# Exploring a minibinder for a Flavobacteriaceae MBG domain-containing protein

The target is an MBG domain-containing protein from Flavobacteriaceae.

Target sequence: TVKNVAASLNHEETTLKFAPQQGYTNAGTYPVTVSTEETENYLSASKEVSLEIENAEITGVAFAGDTFIYDGSPHSIFVTGLPEGATVEYADNRQINAGTYPVTATISQENYNNKILTADLIIEKAEAIITAEA

Starting binder sequence: MRLVKIIQHFHFDEELDRYVLAEYEVWEDDDGEELYLRAAVQYYDPETGEPIEGESEYFEDEEITLEELEKLIR

Folding the sequences together gives this model.
């Protein structure tokens, strides 16, 4: 949503002017100048204030661990519930050999704080099979 | 080559009327001088949320710069 500062004037001989007039929508810290010109009975005035628009928090995402049996192929685990426009960066998320691997997912989205989730990727050893003839 | 990172990007493509999940693998050559991208793209039906078989795409070993990668996931 578009945001600007709230302001009031102690008289009615003019109206407040904002720079920038249209405000802001993205997260950040912005200078806004609120001013009036001199009128018949009042001097001009100007005040600079800081508008801060905070990042939102990412919700609706989950990162569950998973378990695979060694088969010589690479395996990975992935976040679920990823909202549109989000990017996830994974560490250690492509594994072949038996082991337990903590995977870290860093989820980012414009105007949201990053969210970090961790889950275990488990690859279990396969059964050995012996075929023998008597 | 060495795998540096795996990245997912999820967005809705209005022209295709599809949700698009892109999986990128970023690889670095042994000298650390060039980056290569492997990509897999899966399309989803926006009404059912189910993956659409036969619309998956795979790309191998496309040289890429960090700047190009950042544009791709915006």
């Amino acid at each position: 949503t578009v945001k600007n500062v709230a302001a009031s004037l102690n008289h009615e001989e003019t109206t407040l002017k904002f720079a920038p007039q249209q405000g802001y929508t993205n997260a950040g810290t912005y200078p806004v100048t609120v001013s009036t010109e001199e009128t018949e009975n009042y001097l001009s005035a100007s005040k600079e204030v800081s508008l801060e628009i905070e990042n939102a928090e990412i919700t609706g995402v989950a990162f569950a661990g998973d378990t695979f049996i060694y088969d010589g192929s690479p395996h990975s685990i992935f976040v679920t519930g990823l909202p549109e426009g989000a990017t996830v960066e994974y560490a250690d998320n492509r594994q072949i050999n038996a082991g337990t691997y903590p995977v870290t997912a860093t989820i980012s989205q414009e105007n949201y704080n990053n969210k970090i989730l961790t889950a275990d990727l488990i690859i279990e050893k396969a059964e050995a099979i012996i075929t023998a003839e008597a | 080559m060495r795998l540096v990172k795996i990245i997912q990007h999820f967005h809705f493509d209005e022209e295709l009327d599809r949700y698009v999940l892109a999986e990128y693998e970023v690889w670095e050559d042994d000298d650390g001088e060039e980056l290569y991208l492997r990509a897999a793209v899966q399309y989803y039906d926006p009404e059912t949320g189910e993956p659409i078989e036969g619309e998956s795409e795979y790309f191998e070993d496309e040289e890429i710069t960090l700047e190009e990668l950042e544009k791709l996931i915006r």

However plausible they seem, the structures and binding effects described here are computed predictions, not measurements.

## Phe10Val

Q: What happens when Phe10, in the binder's first strand, becomes a smaller valine?

A: Phe10Val is predicted to impair binding greatly. Phe10 rests against target Leu82, Pro83 and Glu84, while its backbone hydrogen-bonds to those of target Gly85 and Ala86. With valine, the binder cannot be placed reliably, perhaps because the short side chain cannot cover the same patch. The starting design remains the baseline.

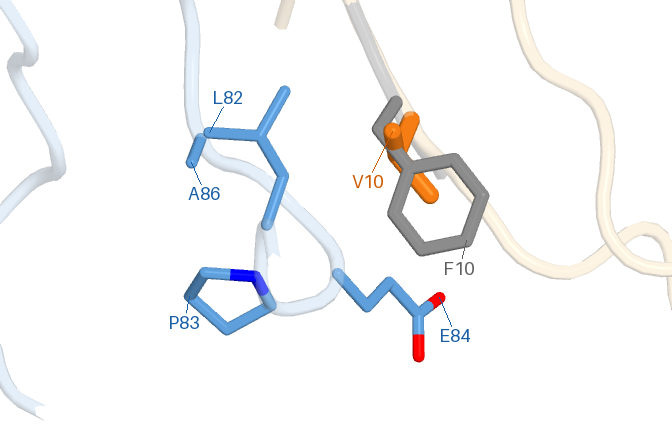
Phe10Val is shown with the old side chain in gray, the new one in orange, and target Leu82, Pro83, Glu84 and Ala86 in blue. Here and below, any dashes link polar atoms that lie close in one sampled model; some don't hold up in repeat predictions, and the text doesn't count them.

## Lys5Glu + Ile6Leu

Q: How does the first strand respond to a charge reversal and a differently branched hydrophobic residue?

A: Lys5Glu + Ile6Leu ranks far lower, with no dependable bound arrangement. In the baseline, Lys5 forms a salt bridge with target Glu89, and Ile6 touches target Tyr90, Asn93 and Arg94, pairing its backbone with Tyr90. Glutamate may repel Glu89, and leucine may fit less well, but this mutant cannot separate the two effects.

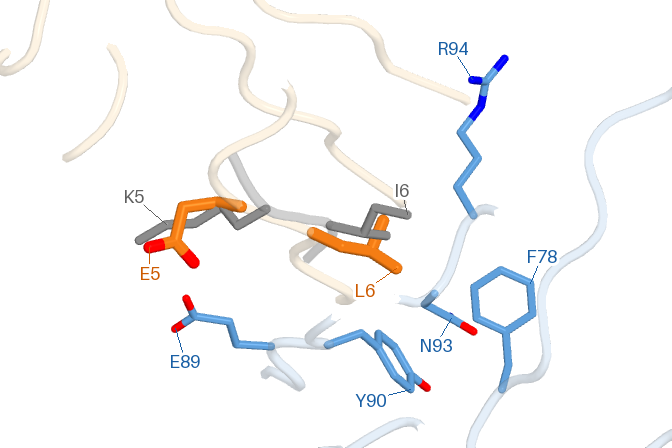
Lys5Glu + Ile6Leu is overlaid on the baseline pose near target Phe78, Glu89, Tyr90, Asn93 and Arg94.

## Leu3Phe

Q: What does an aromatic ring do in place of Leu3, early in the binder's first strand?

A: Leu3Phe is strongly favored by the calculation and joins the baseline. Both side chains lie against target Arg94, and binder Ile6 now gives up its own contact with that arginine. A flat ring may offer the guanidinium group a broader surface, possibly with a cation–π attraction that leucine cannot provide.

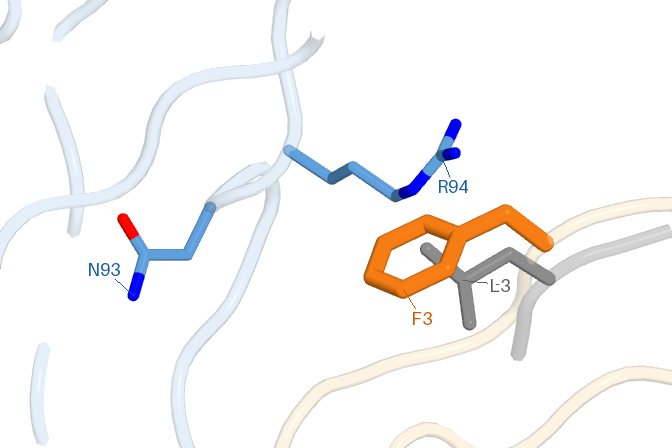
Leu3Phe appears beside target Asn93 and Arg94.

## Phe10Glu + Phe12Tyr

Q: What if two first-strand phenylalanines become glutamate and tyrosine?

A: Phe10Glu + Phe12Tyr is strongly disfavored by the calculation, which finds no trustworthy pose. In the baseline, Phe10 covers target Leu82 and Pro83, while Phe12 touches target Glu84 and hydrogen-bonds to it through the backbone. A negative charge seems ill suited to a nonpolar patch beside Glu84, although the tyrosine's part is not isolated.

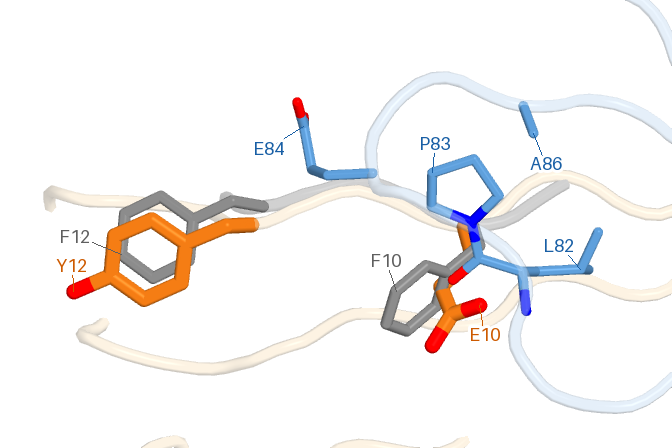
Phe10Glu + Phe12Tyr is superimposed on the baseline pose with target Leu82, Pro83, Glu84 and Ala86.

## Leu21Tyr

Q: How does tyrosine fare in place of Leu21, in the binder's second strand?

A: Leu21Tyr ranks far lower. Leu21 only grazes target Leu82, yet the mutant has no convincing placement on the target. The larger ring might crowd this edge of the interface or disturb the binder's own sheet; so faint a contact does not settle the cause.

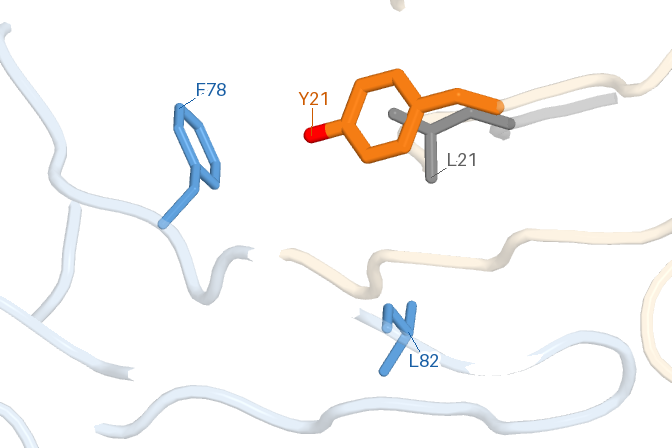
Leu21Tyr is drawn with target Phe78 and Leu82.

## Phe10Asn + Leu21Phe

Q: Suppose the first strand trades a ring for an amide while the second gains a ring. What follows?

A: Phe10Asn + Leu21Phe is predicted to impair binding severely. Asn10 keeps the backbone pairing with target Gly85 and Ala86 and adds a hydrogen bond to the backbone of target Leu82, but loses target Pro83. Phe21, like leucine, just brushes Leu82. Lost nonpolar coverage at position 10, added bulk at 21, or both may outweigh the new bond.

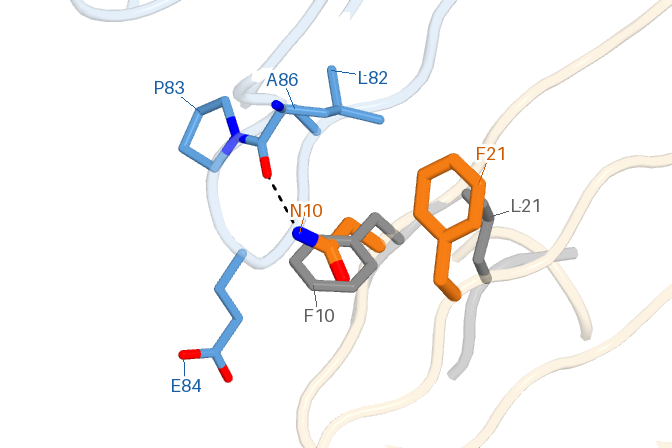
Phe10Asn + Leu21Phe is shown near target Leu82, Pro83, Glu84 and Ala86.

## His11Ser + Phe12Tyr

Q: What comes of placing neighboring hydroxyl groups late in the first strand?

A: His11Ser + Phe12Tyr is predicted to improve binding, and both changes join Leu3Phe in the baseline. Ser11, like histidine, only skims target Glu84 and Gly85. Tyr12 stays against Glu84 but loses the backbone hydrogen bond. Elsewhere, binder Ile6 gains target Phe78, and binder His9 gains contact with Gly85 and a hydrogen bond to the backbone of target Ala86.

Binder Arg38 is also no longer close to the like charge of target Arg94, while binder Ile73 loses its packing and hydrogen bond with target Thr87. The first strand may be seated better overall, but neither change can take the credit alone.

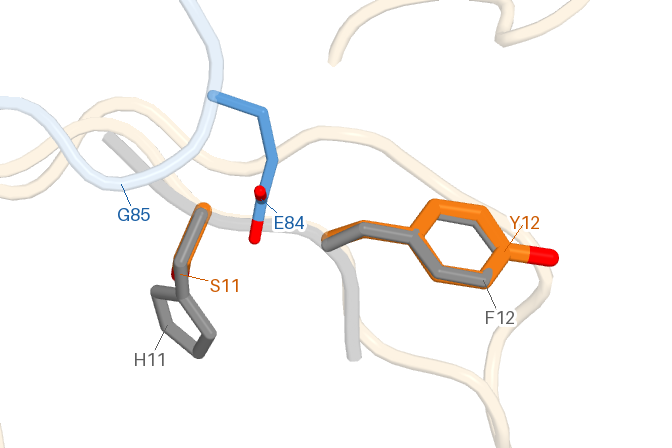
His11Ser + Phe12Tyr appears with target Glu84 and Gly85.

## Lys5Arg + Ile73Gln

Q: How do a different positive residue in the first strand and a polar residue in the helix fare together?

A: Lys5Arg + Ile73Gln ranks far lower. Arg5 preserves the salt bridge with target Glu89 but lacks lysine's packing against it. Position 73 has only marginal contact with target Thr87 either way. The lysine's fit may matter beyond its charge, or glutamine may unsettle the helix's packing.

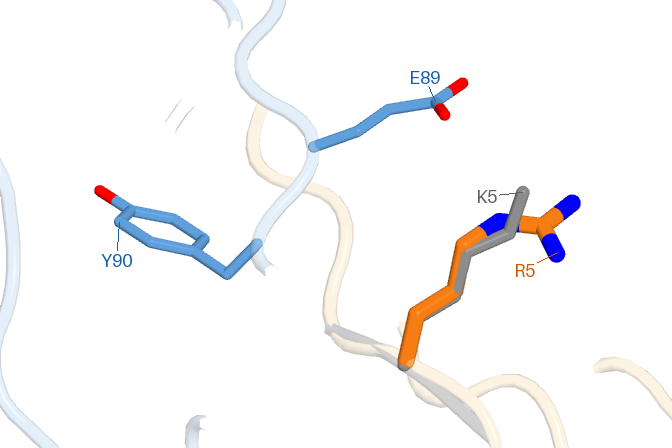
Lys5Arg is shown beside target Glu89 and Tyr90.

## Asp17Asn

Q: What is the effect of neutralizing Asp17, in the binder's second strand?

A: Asp17Asn is heavily disfavored by the calculation. Asp17 has no consistent partner on the target; in the mutant, the binder shifts and Asn17 lightly meets target Thr25. The altered placement may underlie the drop, but the contacts do not explain why it occurs.

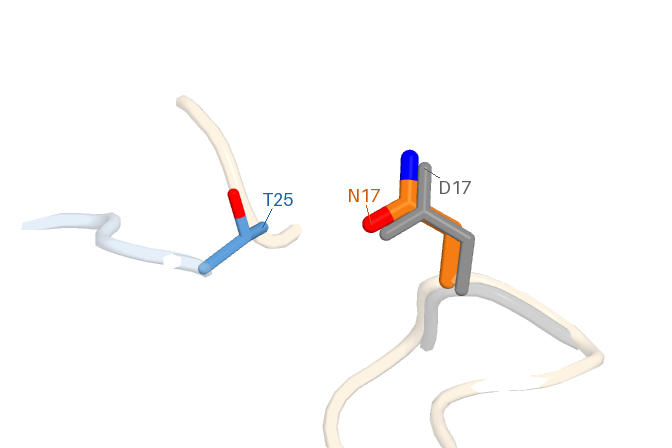
Asp17Asn is drawn near target Thr25, with the earlier binder overlaid on the new pose.

## Lys71Arg

Q: Does it matter whether helix position 71 holds lysine or arginine?

A: Lys71Arg ranks about the same, so the baseline keeps lysine. Neither side chain makes lasting contact with the target, and the positive charge is preserved, which probably leaves the interface undisturbed.

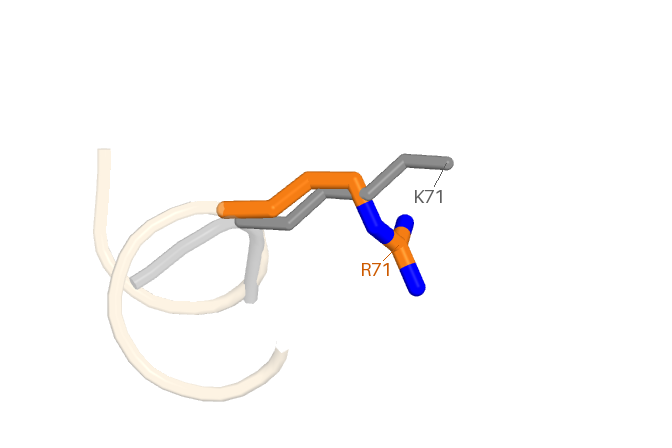
Lys71Arg is shown with no target residue near enough to draw.

## Tyr12Phe + Tyr58Arg

Q: What if binder Tyr12 loses its hydroxyl and Tyr58, in the fourth strand, becomes arginine?

A: Tyr12Phe + Tyr58Arg leaves predicted binding essentially unchanged and is not carried forward. Either ring at position 12 lies against target Glu84, and position 58 stays out of steady contact. The hydroxyl therefore seems dispensable, assuming the changes do not offset each other.

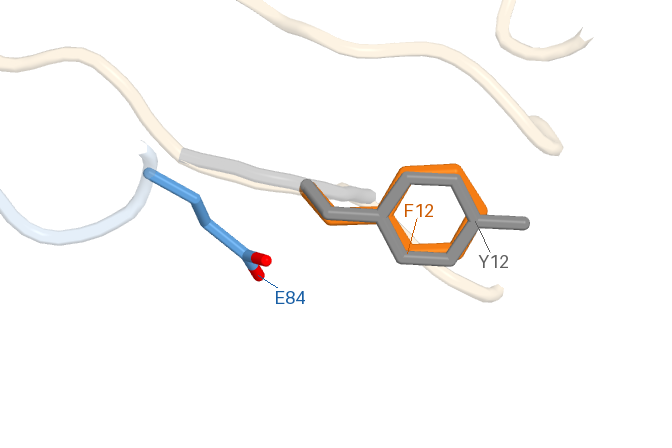
Tyr12Phe appears next to target Glu84.

## Tyr12Phe + Asp17Asn

Q: How does the same hydroxyl removal combine with a neutral residue at position 17?

A: Tyr12Phe + Asp17Asn ranks roughly level with the baseline, which is retained. Phe12 maintains the contact with target Glu84, and Asn17, like aspartate, finds no regular partner. The contacts do not explain why Asp17Asn alone fares so much worse, so that result is weak evidence that this position needs a negative charge.

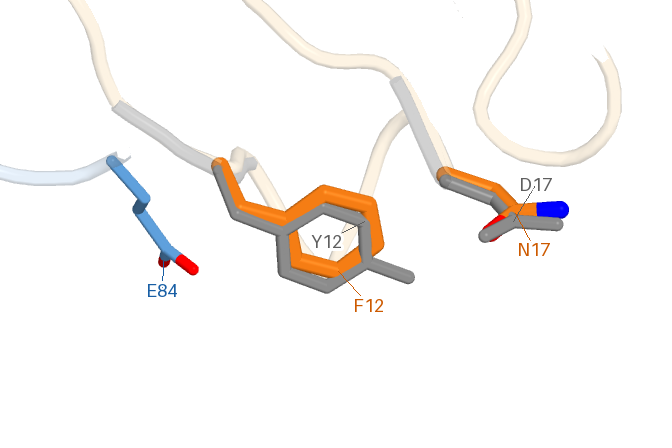
Tyr12Phe + Asp17Asn is drawn with target Glu84.

## Gly49Lys

Q: What happens when a glycine in a binder loop gains a long, charged side chain?

A: Gly49Lys is neither favored nor disfavored by the calculation, and glycine stays. Neither residue engages the target consistently, and the loop appears able to accommodate lysine.

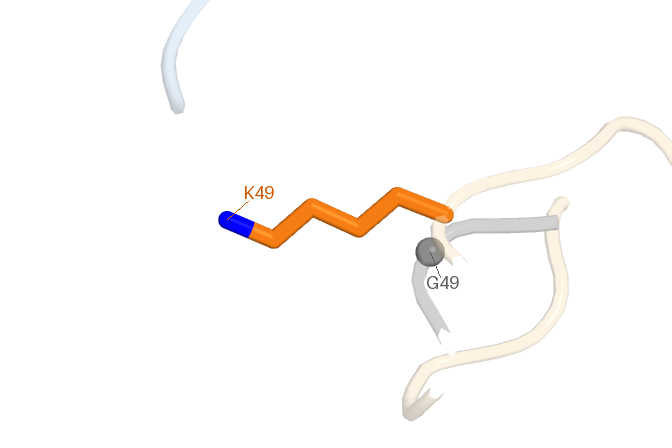
Gly49Lys appears without target residues, as none lies close enough.

## Glu23Pro

Q: How does the binder's second strand respond to proline in place of Glu23?

A: Glu23Pro is predicted to impair binding sharply. Pro23 still touches target Phe78, as glutamate does, but binder Ile6 loses that ring. Binder Arg38 again approaches target Arg94, and binder Ile73 regains a backbone hydrogen bond to target Thr87. Proline lacks a backbone NH and suits strands poorly, so it may distort the sheet that positions these residues.

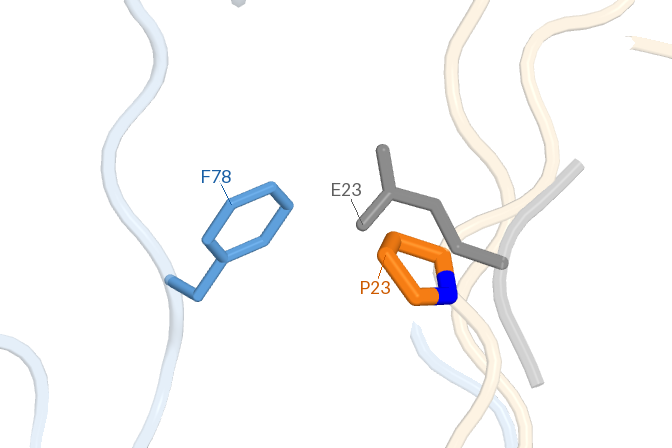
Glu23Pro is shown beside target Phe78.

## Ile7Phe

Q: What does an aromatic ring do in place of Ile7, midway along the binder's first strand?

A: Ile7Phe ranks lower. Isoleucine only skirts target Thr87, Val88 and Glu89, whereas phenylalanine settles against Glu89. However, binder Ile6 loses target Phe78, and binder Arg38 comes near target Arg94. The added contact may cost more in neighboring fit and charge repulsion than it returns.

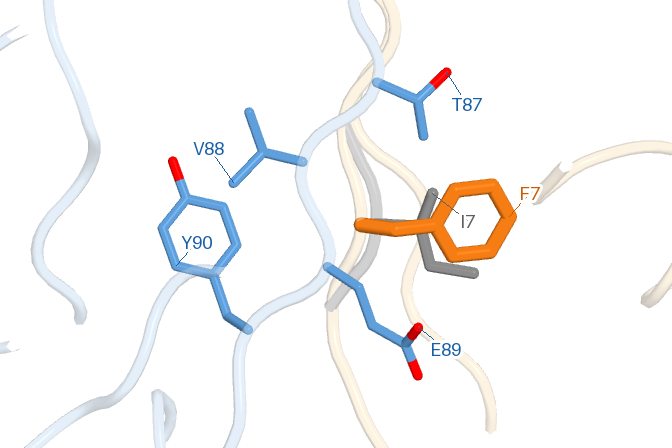
Ile7Phe is drawn alongside target Thr87, Val88, Glu89 and Tyr90.

## Phe3Leu

Q: With Ser11 and Tyr12 in the binder, what follows from returning position 3 to leucine?

A: Phe3Leu is strongly disfavored by the calculation, so Phe3 stays. Leucine still reaches target Arg94, but binder Ile6 loses target Phe78. The ring is thus preferred in two backgrounds, suggesting that how a residue meets Arg94 matters as well as whether it does.

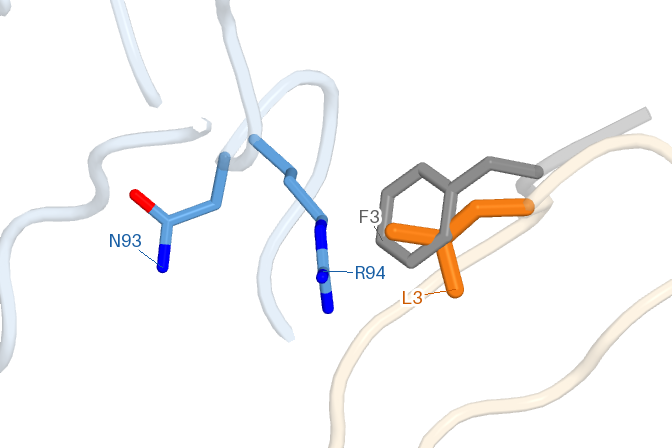
Phe3Leu appears near target Asn93 and Arg94.

## Glu34Leu + Tyr58Arg

Q: What if the third strand loses a negative charge and the fourth gains a positive one?

A: Glu34Leu + Tyr58Arg ranks about the same and is not adopted. Neither position holds a steady target contact before or after, so charge at these sites seems to matter little.

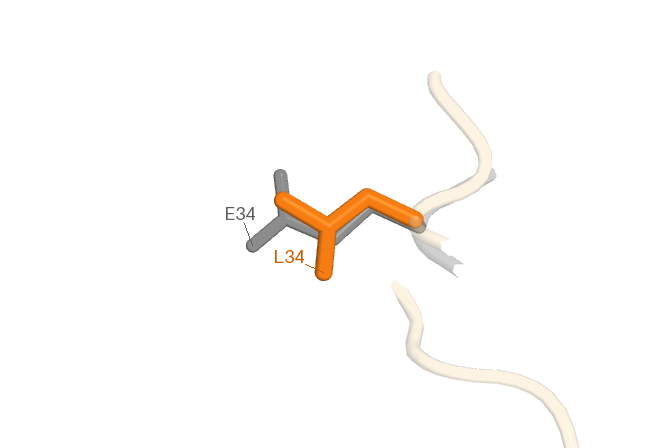
Glu34Leu is shown with no target residue in drawing range.

## What the predictions favor

The best design overall is Leu3Phe + His11Ser + Phe12Tyr, which ranks far higher than the start and has a confidently predicted interface.

Final binder sequence: MRFVKIIQHFSYDEELDRYVLAEYEVWEDDDGEELYLRAAVQYYDPETGEPIEGESEYFEDEEITLEELEKLIR

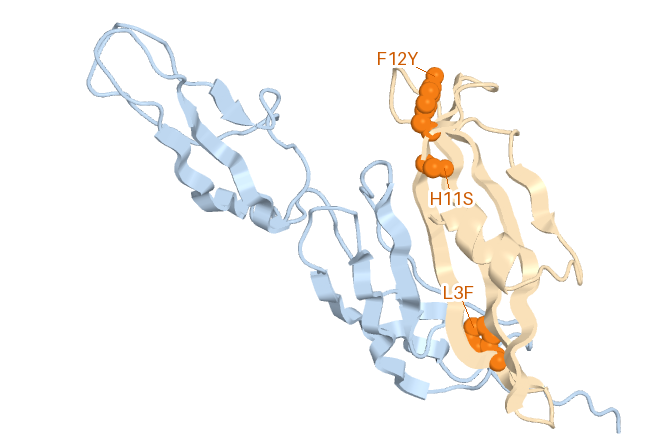
The final complex shows the target in pale blue, the binder in pale orange, and side chains that differ from the start as orange spheres.

The predictions favor a binder whose first strand pairs with the target strand from Gly85 to Tyr90, through the backbones of binder Ile6, Gln8 and Phe10. Aromatic rings are preferred near both ends: Phe3 against target Arg94, and Phe10 over target Leu82 and Pro83. At binder position 12, either phenylalanine or tyrosine appears to suit target Glu84.

Between these rings, the best model has positive Lys5 pairing with target Glu89, hydrophobic Ile6 against target Phe78, Tyr90 and Asn93, and polar Gln8 and His9 hydrogen-bonding to target Tyr90 and Thr87, respectively. The binder's second strand adds Tyr19 against target Glu84, Glu23 against target Phe78, and both a Glu25 salt bridge and Trp27 packing at target Arg94. Most of these roles rest on modelled contacts rather than isolated changes.

The calculation argues against valine at binder position 10, leucine at 3, phenylalanine at 7, tyrosine at 21 and proline at 23. Polar replacements for Phe10 and replacements for Lys5 also fare poorly, though only tested in pairs, while the cost of Asp17Asn depends on context. The changes tried at positions 34, 49, 58 and 71 make little difference. Above all, the predictions favor keeping the paired strand well seated, with rings at binder positions 3 and 10.